Mutating a minibinder against aspartate racemase

The target was aspartate racemase from Alkalicoccus daliensis, or possibly one domain of it. The site comprised a beta strand and the loops and helices around it.

Target sequence: MSWETTMQYYSRIQQKAAEVLGPNHTAPCLIYSIPFHELIAYQEAGDWKSVGAMMAEAGQALERSGAEAVAFCSNTVHKETHYIRSQLQVPMLSIVDAVKASLPPGIKRPFLLGTAFTMQAGFYQNEFAAHGIEIALPQQADQEKLHQLIFGELCRGNVTPQAQQWVTDLLGDAAASQQVDAVIFGCTELDLLHVKDAGMPVISSTQAHIQQITDFVSGHV

Starting 90-residue minibinder: MRLTDEQRARYRAEADEKLRLMAGPDADPRSAEMARGDVVRAVETEDNFYIVAQVLDKKGYPTEIIATAPKSRYSLEELLARAEQFANSI

Folding the sequences together gives this model.
């Protein structure tokens, strides 16, 4: 996981802990930075078995050190959630579960935006379908453009008016043509966008996950 | 794998930057001791302890552990011990 994403999680969790527990209170936490290059190499090779093993080993090390729950600050590793959970005694706080819990009642067809891997990997679709909710995706050309926007611009902190308008138009078109009723931002970089007139609930996977972690921490302090 | 003097200086600067991000820009990082840590930096604020440690994993590659906790729950020594226990697991 990137340092920038890790600090976003840390800062938001501690800010929310302070809101619940009082000013200047921090939640006890231990953060481990995994070998990011090795993780990316496995993901690019499609070696999800090795991704799952790497994450499970990290989770087990945290567990042996007294962690009461484990969370992974990345959408893509959640493709291996079932395997990772099988290797742990403590709960894994899943980003997919957090997004599902954050949906307003009555949402039937959320629109998933993210990297090509996240949109196509099935871990959102499978979990939501089990609960009667159908994930919708952009058309293939739009998926490719979104992927290039994320890696070419948003990962570098570049947020242009053209990119914001393009996403706004994409959501309007999806509402009209695919009957989508919410949008999921399935990567941290999408949170840089300020989609003012989406016309539907916007669910940040990162913020939902942080809220889930904060709720867990508040119940165990 | 063993860190060079240049790597240790770089990691110390990076650790101190992270500590100031977590604990505030006026934080005063200091060295701390861990048996498994090559560069261990810590901050004490009024209410909290913050630790950034560079350690070697089982394959000898450098990795980073961050541990934070309120003083109401942990002494600095207890937090360092928790971080060391994790370092021994990786």

The binder's third strand paired with target residues Cys29 to Ser33 through backbone hydrogen bonds. Each trial placed mutations on the template, meaning the best binder so far. All structures and outcomes were computed predictions, not experimental measurements.

Trial 1 changed binder tyrosine 50 to lysine and proline 70 to histidine. Tyr50 had grazed target Tyr10, while Pro70 lay against target Thr26 and Pro28. Predicted binding trailed that of the template. The variant could not be placed reliably, so no contacts explained the loss.

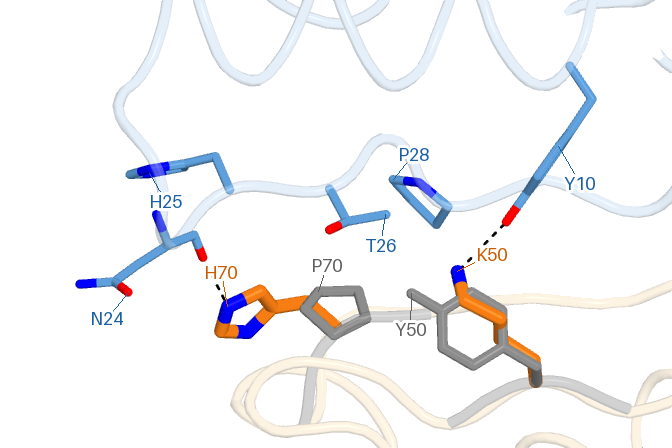
Tyrosine 50 to lysine and proline 70 to histidine near target Tyr10, Thr26 and Pro28, with old side chains gray, new ones orange and target residues blue. Throughout, dashed lines are the polar contacts of just the one model drawn; a bond that most other predictions lack is treated as absent in the text.

Trial 2 changed aspartate 47 to glutamate and isoleucine 90 to valine. Asp47 had scarcely reached target Asn24, and Ile90 rested on target Tyr32. Modelled binding after these mutations was stronger, and both were kept. Glu47 lay against target Asn24 and His25, while Val90 retained the Tyr32 contact. Glutamate's longer reach plausibly helped, although neither mutation was tested alone.

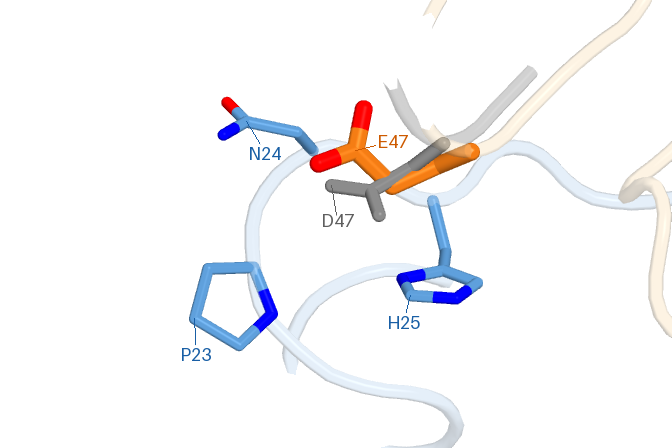
Aspartate 47 to glutamate beside target Pro23, Asn24 and His25.

Trial 3 changed glutamine 85 to arginine and phenylalanine 86 to valine in the binder's second helix. Gln85 had hydrogen-bonded to the backbone of target Arg64, and Phe86 covered target Tyr32, Ala61 and Leu62. The binder ended up binding better in the prediction and became the template. Arg85 lay along target Arg64 and Ser65, Val86 still met Tyr32, and binder Tyr61 and Thr63 reached target Pro35. The pair may have let the binder settle differently.

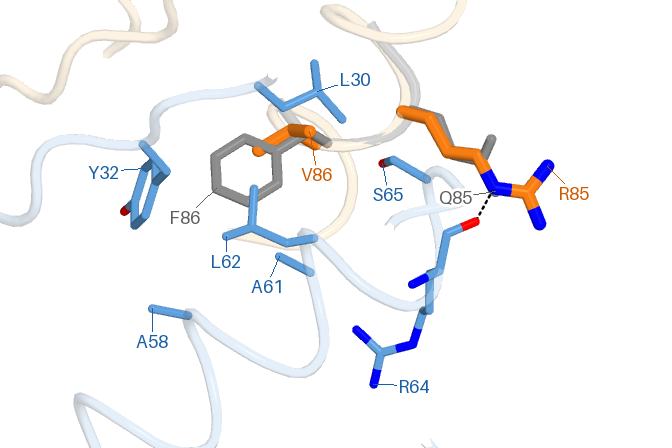
Glutamine 85 to arginine and phenylalanine 86 to valine near target Tyr32, Ala61, Arg64 and Ser65.

Trial 4 changed asparagine 48 to serine and valine 86 to isoleucine. Asn48 had hydrogen-bonded to the target backbone at Asn24 and Thr26, and Val86 touched target Tyr32. Grafting these onto the template left its predicted grip about unchanged, and neither was kept. Ile86 added target Leu30 and Leu62 among other contacts, while Ser48 bonded only to Thr26. A gain and a loss may have cancelled.

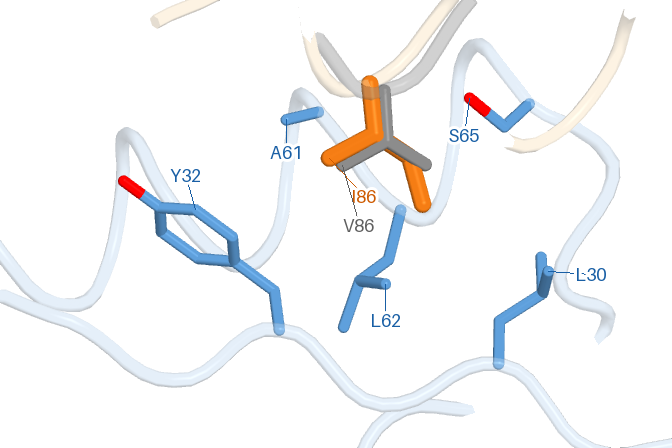
Valine 86 to isoleucine among target Leu30, Tyr32, Ala61, Leu62 and Ser65.

Trial 5 changed methionine 22 to leucine and serine 89 to alanine, one in each binder helix. The old residues had touched target Tyr10 and Ala61, respectively. Computed binding was about level with the template, which stayed in place. Leu22 added target Met7 and Ala89 remained on Ala61, so the extra nonpolar contact apparently brought little net benefit.

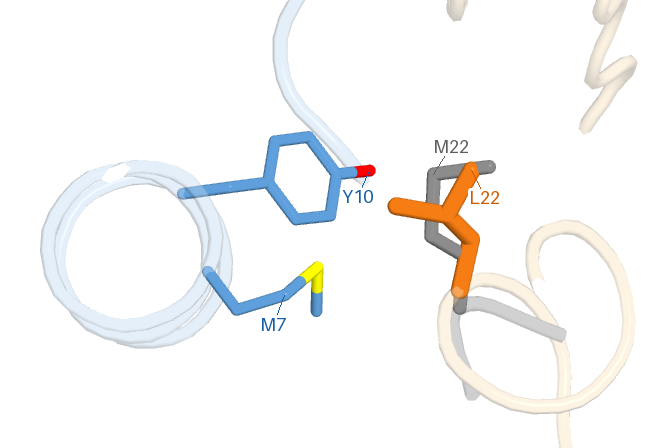
Methionine 22 to leucine beside target Met7 and Tyr10.

Trial 6 combined methionine 22 to leucine with threonine 63 to histidine. Met22 had touched target Tyr10, and Thr63, on the third strand, met target Tyr32 and Pro35. Predicted binding surpassed that of the template, and both mutations were carried forward. Leu22 again reached target Met7, while His63 kept its neighbors and hydrogen-bonded to Tyr32. Comparison with trial 5 pointed toward histidine, whose ring can both pack and bond, though the alanine there could have masked a benefit from leucine.

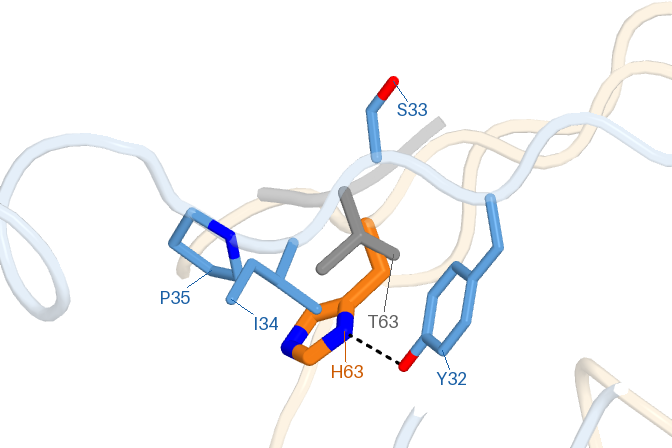
Threonine 63 to histidine beside target Tyr32 and Pro35.

Trial 7 changed tyrosine 50 to leucine and threonine 68 to phenylalanine. Tyr50 had skimmed target Tyr10, Gln14 and Thr26, while Thr68 touched Tyr10 and hydrogen-bonded to the backbone of target Ala27. Modelled binding afterward was weaker. Both new residues met Tyr10, and Phe68 also reached target Gln14 and Cys29, but the Ala27 bond vanished. Binder Glu47 and Asn48 lost target His25, suggesting that the added bulk disturbed the fit along that loop.

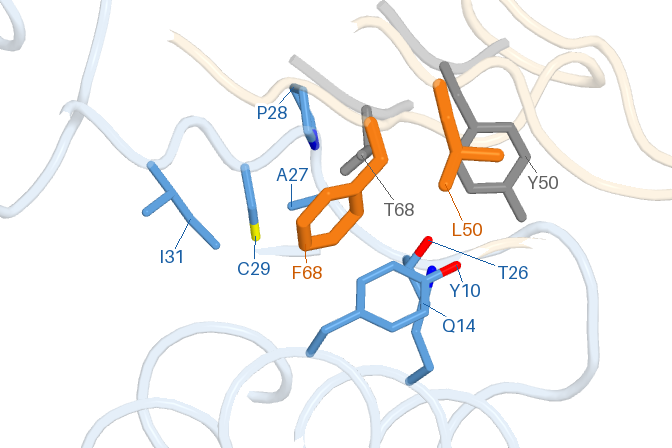
Tyrosine 50 to leucine and threonine 68 to phenylalanine near target Tyr10, Gln14, Ala27 and Cys29.

Trial 8 changed lysine 18 to tyrosine and isoleucine 66 to aspartate. Both old residues had touched target Trp3, and Ile66 also packed and paired backbones with target Ile31. The binder ended up with far worse predicted binding and no dependable placement. Burying a charge in this hydrophobic patch was a likely cause, though Tyr18 may have contributed.

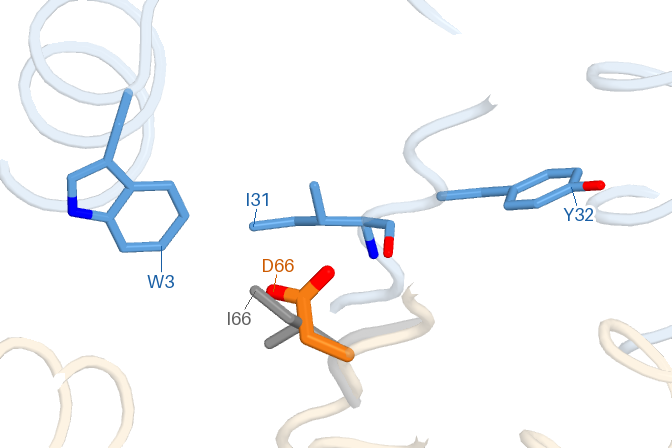
Isoleucine 66 to aspartate, laid onto the earlier design's pose, near target Trp3 and Ile31.

Trial 9 changed histidine 63 to glycine and serine 89 to alanine. His63 had engaged target Tyr32 and Pro35, and Ser89 in this template hydrogen-bonded to target Arg64. The mutations loosened the template's predicted grip. Gly63 only brushed target Tyr32 and Ser33, while Ala89 rested on target Ala61. Since the alanine had appeared tolerable in trial 5, losing the histidine ring was the likelier cause.

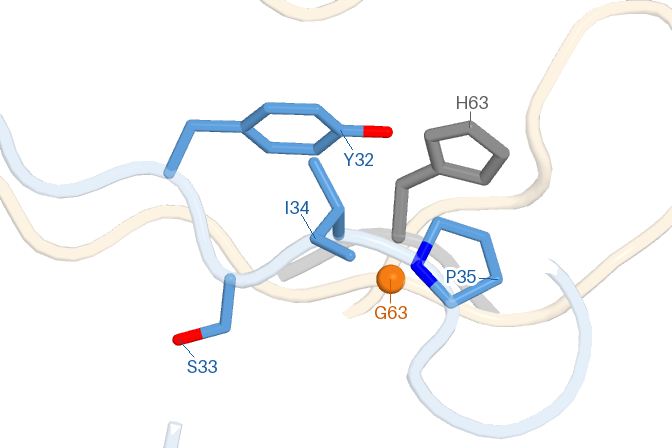
Histidine 63 to glycine beside target Tyr32, Ser33 and Pro35.

Trial 10 changed tyrosine 50 to lysine and arginine 85 to histidine. Tyr50 had lightly touched target Tyr10, Gln14 and Thr26, and Arg85 lay on target Ser65. Computed binding was down against the template. Lys50 hydrogen-bonded to Tyr10 and His85 added target Arg64, but binder Asn48 lost its bond to target Asn24, and contacts with target His25 disappeared. Similar losses in trial 7 suggested that Tyr50 supported this region indirectly.

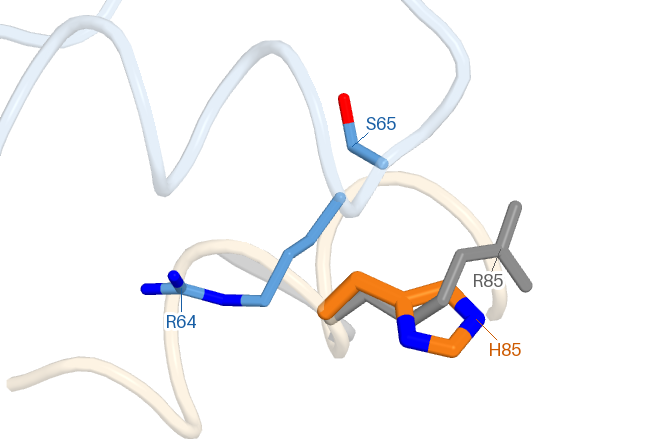
Arginine 85 to histidine beside target Arg64 and Ser65.

Trial 11 changed isoleucine 66 to valine and alanine 67 to glycine. Ile66 had nestled against target Trp3 and Ile31, while Ala67 grazed target Cys29 and Leu30. Predicted binding resembled that of the template, which was retained. Both positions kept their contacts. Unlike aspartate, valine presumably preserved the branched, nonpolar surface suited to this patch.

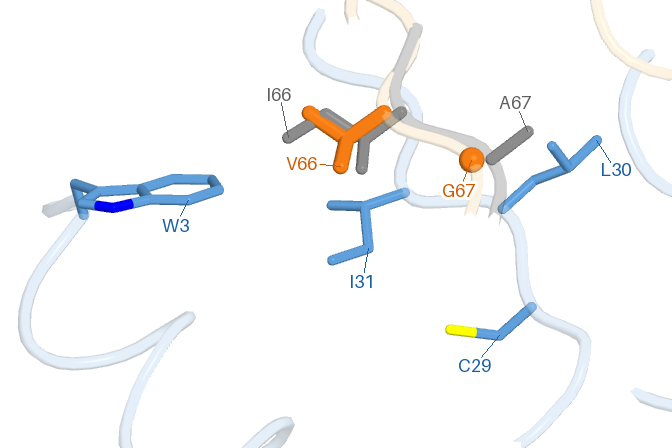
Isoleucine 66 to valine and alanine 67 to glycine near target Trp3, Cys29, Leu30 and Ile31.

Trial 12 changed glutamate 64 to serine and threonine 68 to phenylalanine. The old residues had paired backbones with target Ser33 and Cys29, respectively, and Thr68 also met target Tyr10 and Ala27. Modelled binding afterward was far weaker, and no trustworthy complex emerged. Phe68 had still allowed one in trial 7, hinting that losing Glu64 added to the damage.

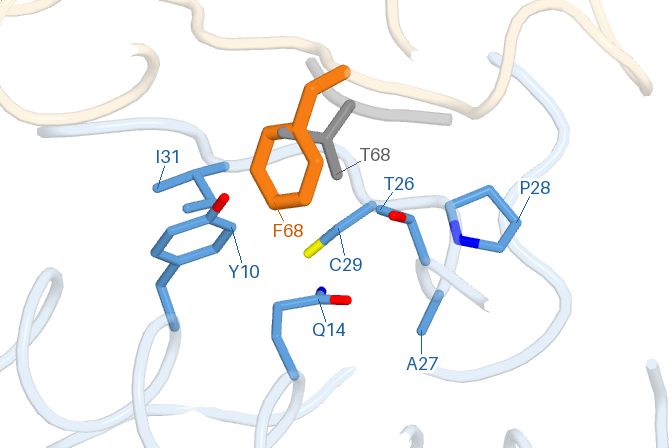
Threonine 68 to phenylalanine near target Tyr10, Gln14, Ala27 and Cys29.

Trial 13 changed isoleucine 65 to lysine and alanine 69 to isoleucine on the third strand. Ile65 had brushed target Ile31 and Tyr32, and Ala69 sat against target Pro28. The binder ended up binding far worse in the prediction, with its position uncertain. A new charge beside hydrophobic residues, or crowding at Pro28, might have disrupted the strand pairing.

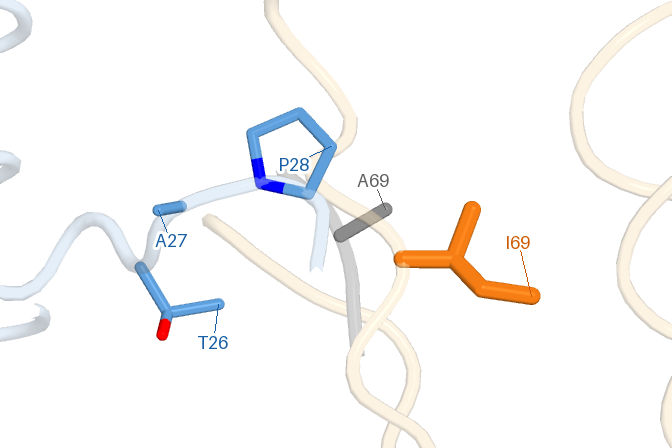
Alanine 69 to isoleucine, laid onto the earlier design's pose, near target Thr26, Ala27 and Pro28.

Trial 14 changed asparagine 48 to histidine and tyrosine 61 to threonine. Asn48 had bonded to the target backbone at Asn24 and Thr26, while Tyr61 covered target Pro35 and His37. Adding these to the template loosened its predicted grip. His48 bonded only to Thr26, Thr61 kept only Pro35, and the salt bridge from binder Lys59 to target Glu38 disappeared. Losses at either end of the paired strands could have been responsible.

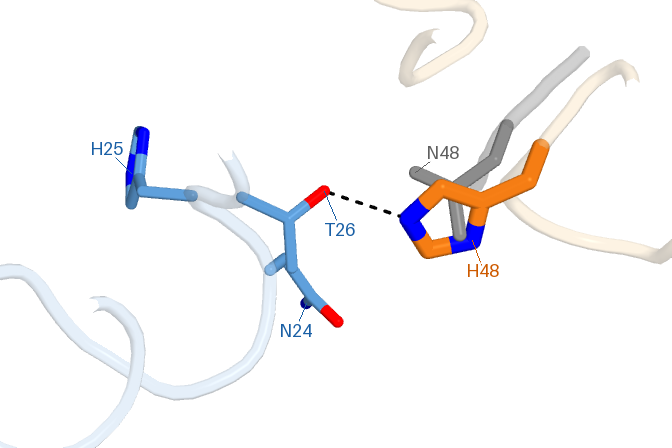
Asparagine 48 to histidine beside target Asn24, His25 and Thr26.

Trial 15 changed glutamate 64 to phenylalanine and threonine 68 to asparagine. Glu64 had paired with target Ser33, and Thr68 engaged target Tyr10, Ala27 and Cys29. Computed binding fell far below the template's. Phe64 leaned on Ser33 and Asn68 added hydrogen bonds, including to target Tyr10 and Thr26, while contacts with target His25 were lost. These changes did not explain so large a drop.

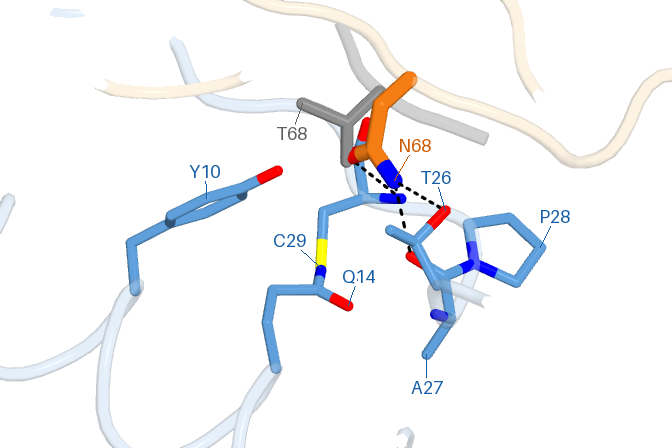
Threonine 68 to asparagine near target Tyr10, Thr26, Ala27 and Cys29.

Trial 16 combined alanine 67 to valine with threonine 68 to asparagine. Ala67 had skimmed target Cys29 and Leu30, and Thr68 met target Tyr10, Ala27 and Cys29. Predicted binding trailed that of the template. Val67 gained no contacts, and Asn68 again added hydrogen bonds, which perhaps failed to repay the cost of stripping water from its amide. Both replacements of Thr68 had fared worse when Glu64 also changed, suggesting a role for that glutamate beyond its backbone contact.

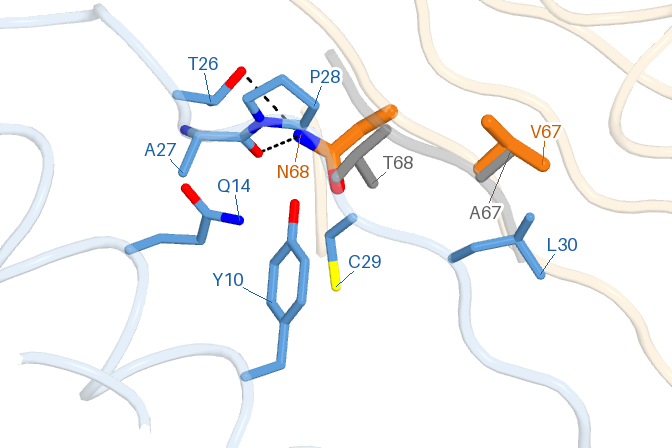
Alanine 67 to valine and threonine 68 to asparagine near target Tyr10, Thr26, Cys29 and Leu30.

Trial 17 changed leucine 21 to phenylalanine and leucine 22 to arginine in the binder's first helix. Leu21 had touched target Trp3, and Leu22 met target Met7 and Tyr10. Modelled binding afterward was weaker. Phe21 shifted to Met7, Arg22 kept only Tyr10, and binder Ile66 lost its packing against target Trp3 and Ile31. The added bulk and charge probably unsettled this hydrophobic cluster.

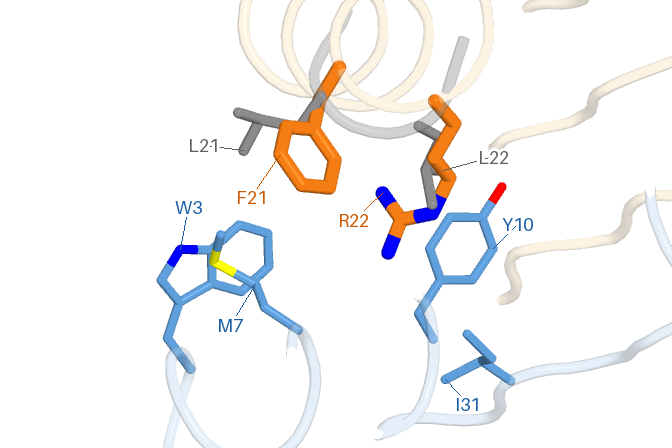
Leucine 21 to phenylalanine and leucine 22 to arginine near target Trp3, Met7, Tyr10 and Ile31.

The best design was the template from trial 6, predicted to bind far better than the start. Its new residues were Leu22, Glu47, His63, Arg85, Val86 and Val90.

Final sequence: MRLTDEQRARYRAEADEKLRLLAGPDADPRSAEMARGDVVRAVETEENFYIVAQVLDKKGYPHEIIATAPKSRYSLEELLARAERVANSV

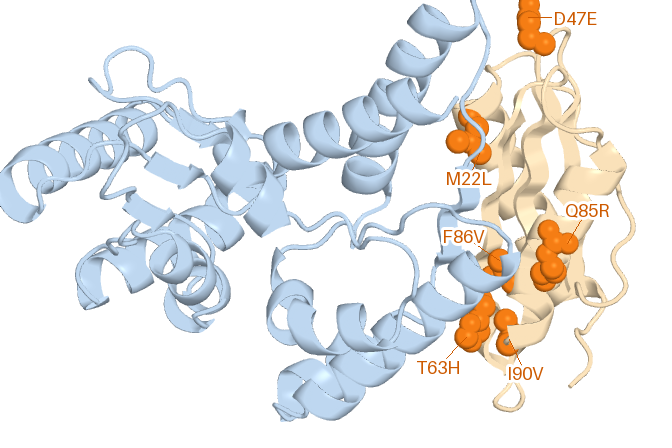
The final complex, with the target pale blue, the binder pale orange and side chains that differ from the start as orange spheres.

The predictions favored a binder strand paired with target Cys29, Ile31 and Ser33 through binder positions 68, 66 and 64. Along it, they favored a small polar threonine at 68, a branched hydrophobic isoleucine or valine at 66, glutamate at 64, and histidine at 63 against target Tyr32. Around that core, they favored binder leucines 21 and 22 on target Trp3, Met7 and Tyr10, polar Glu47 and Asn48 against the target loop at Asn24 to Thr26, and compact Ala69 and Pro70 on target Pro28. Valine or isoleucine served at binder position 86.

They disfavored variants that brought charge to binder positions 22, 65 or 66, enlarged 68 or 69, removed the side chain at 63, or replaced Tyr50, Tyr61 or Glu64. Because mutations came in pairs, these single-position preferences remained inferences. Overall, the predictions favored preserving the paired strand and its flanking contacts over simply adding new ones.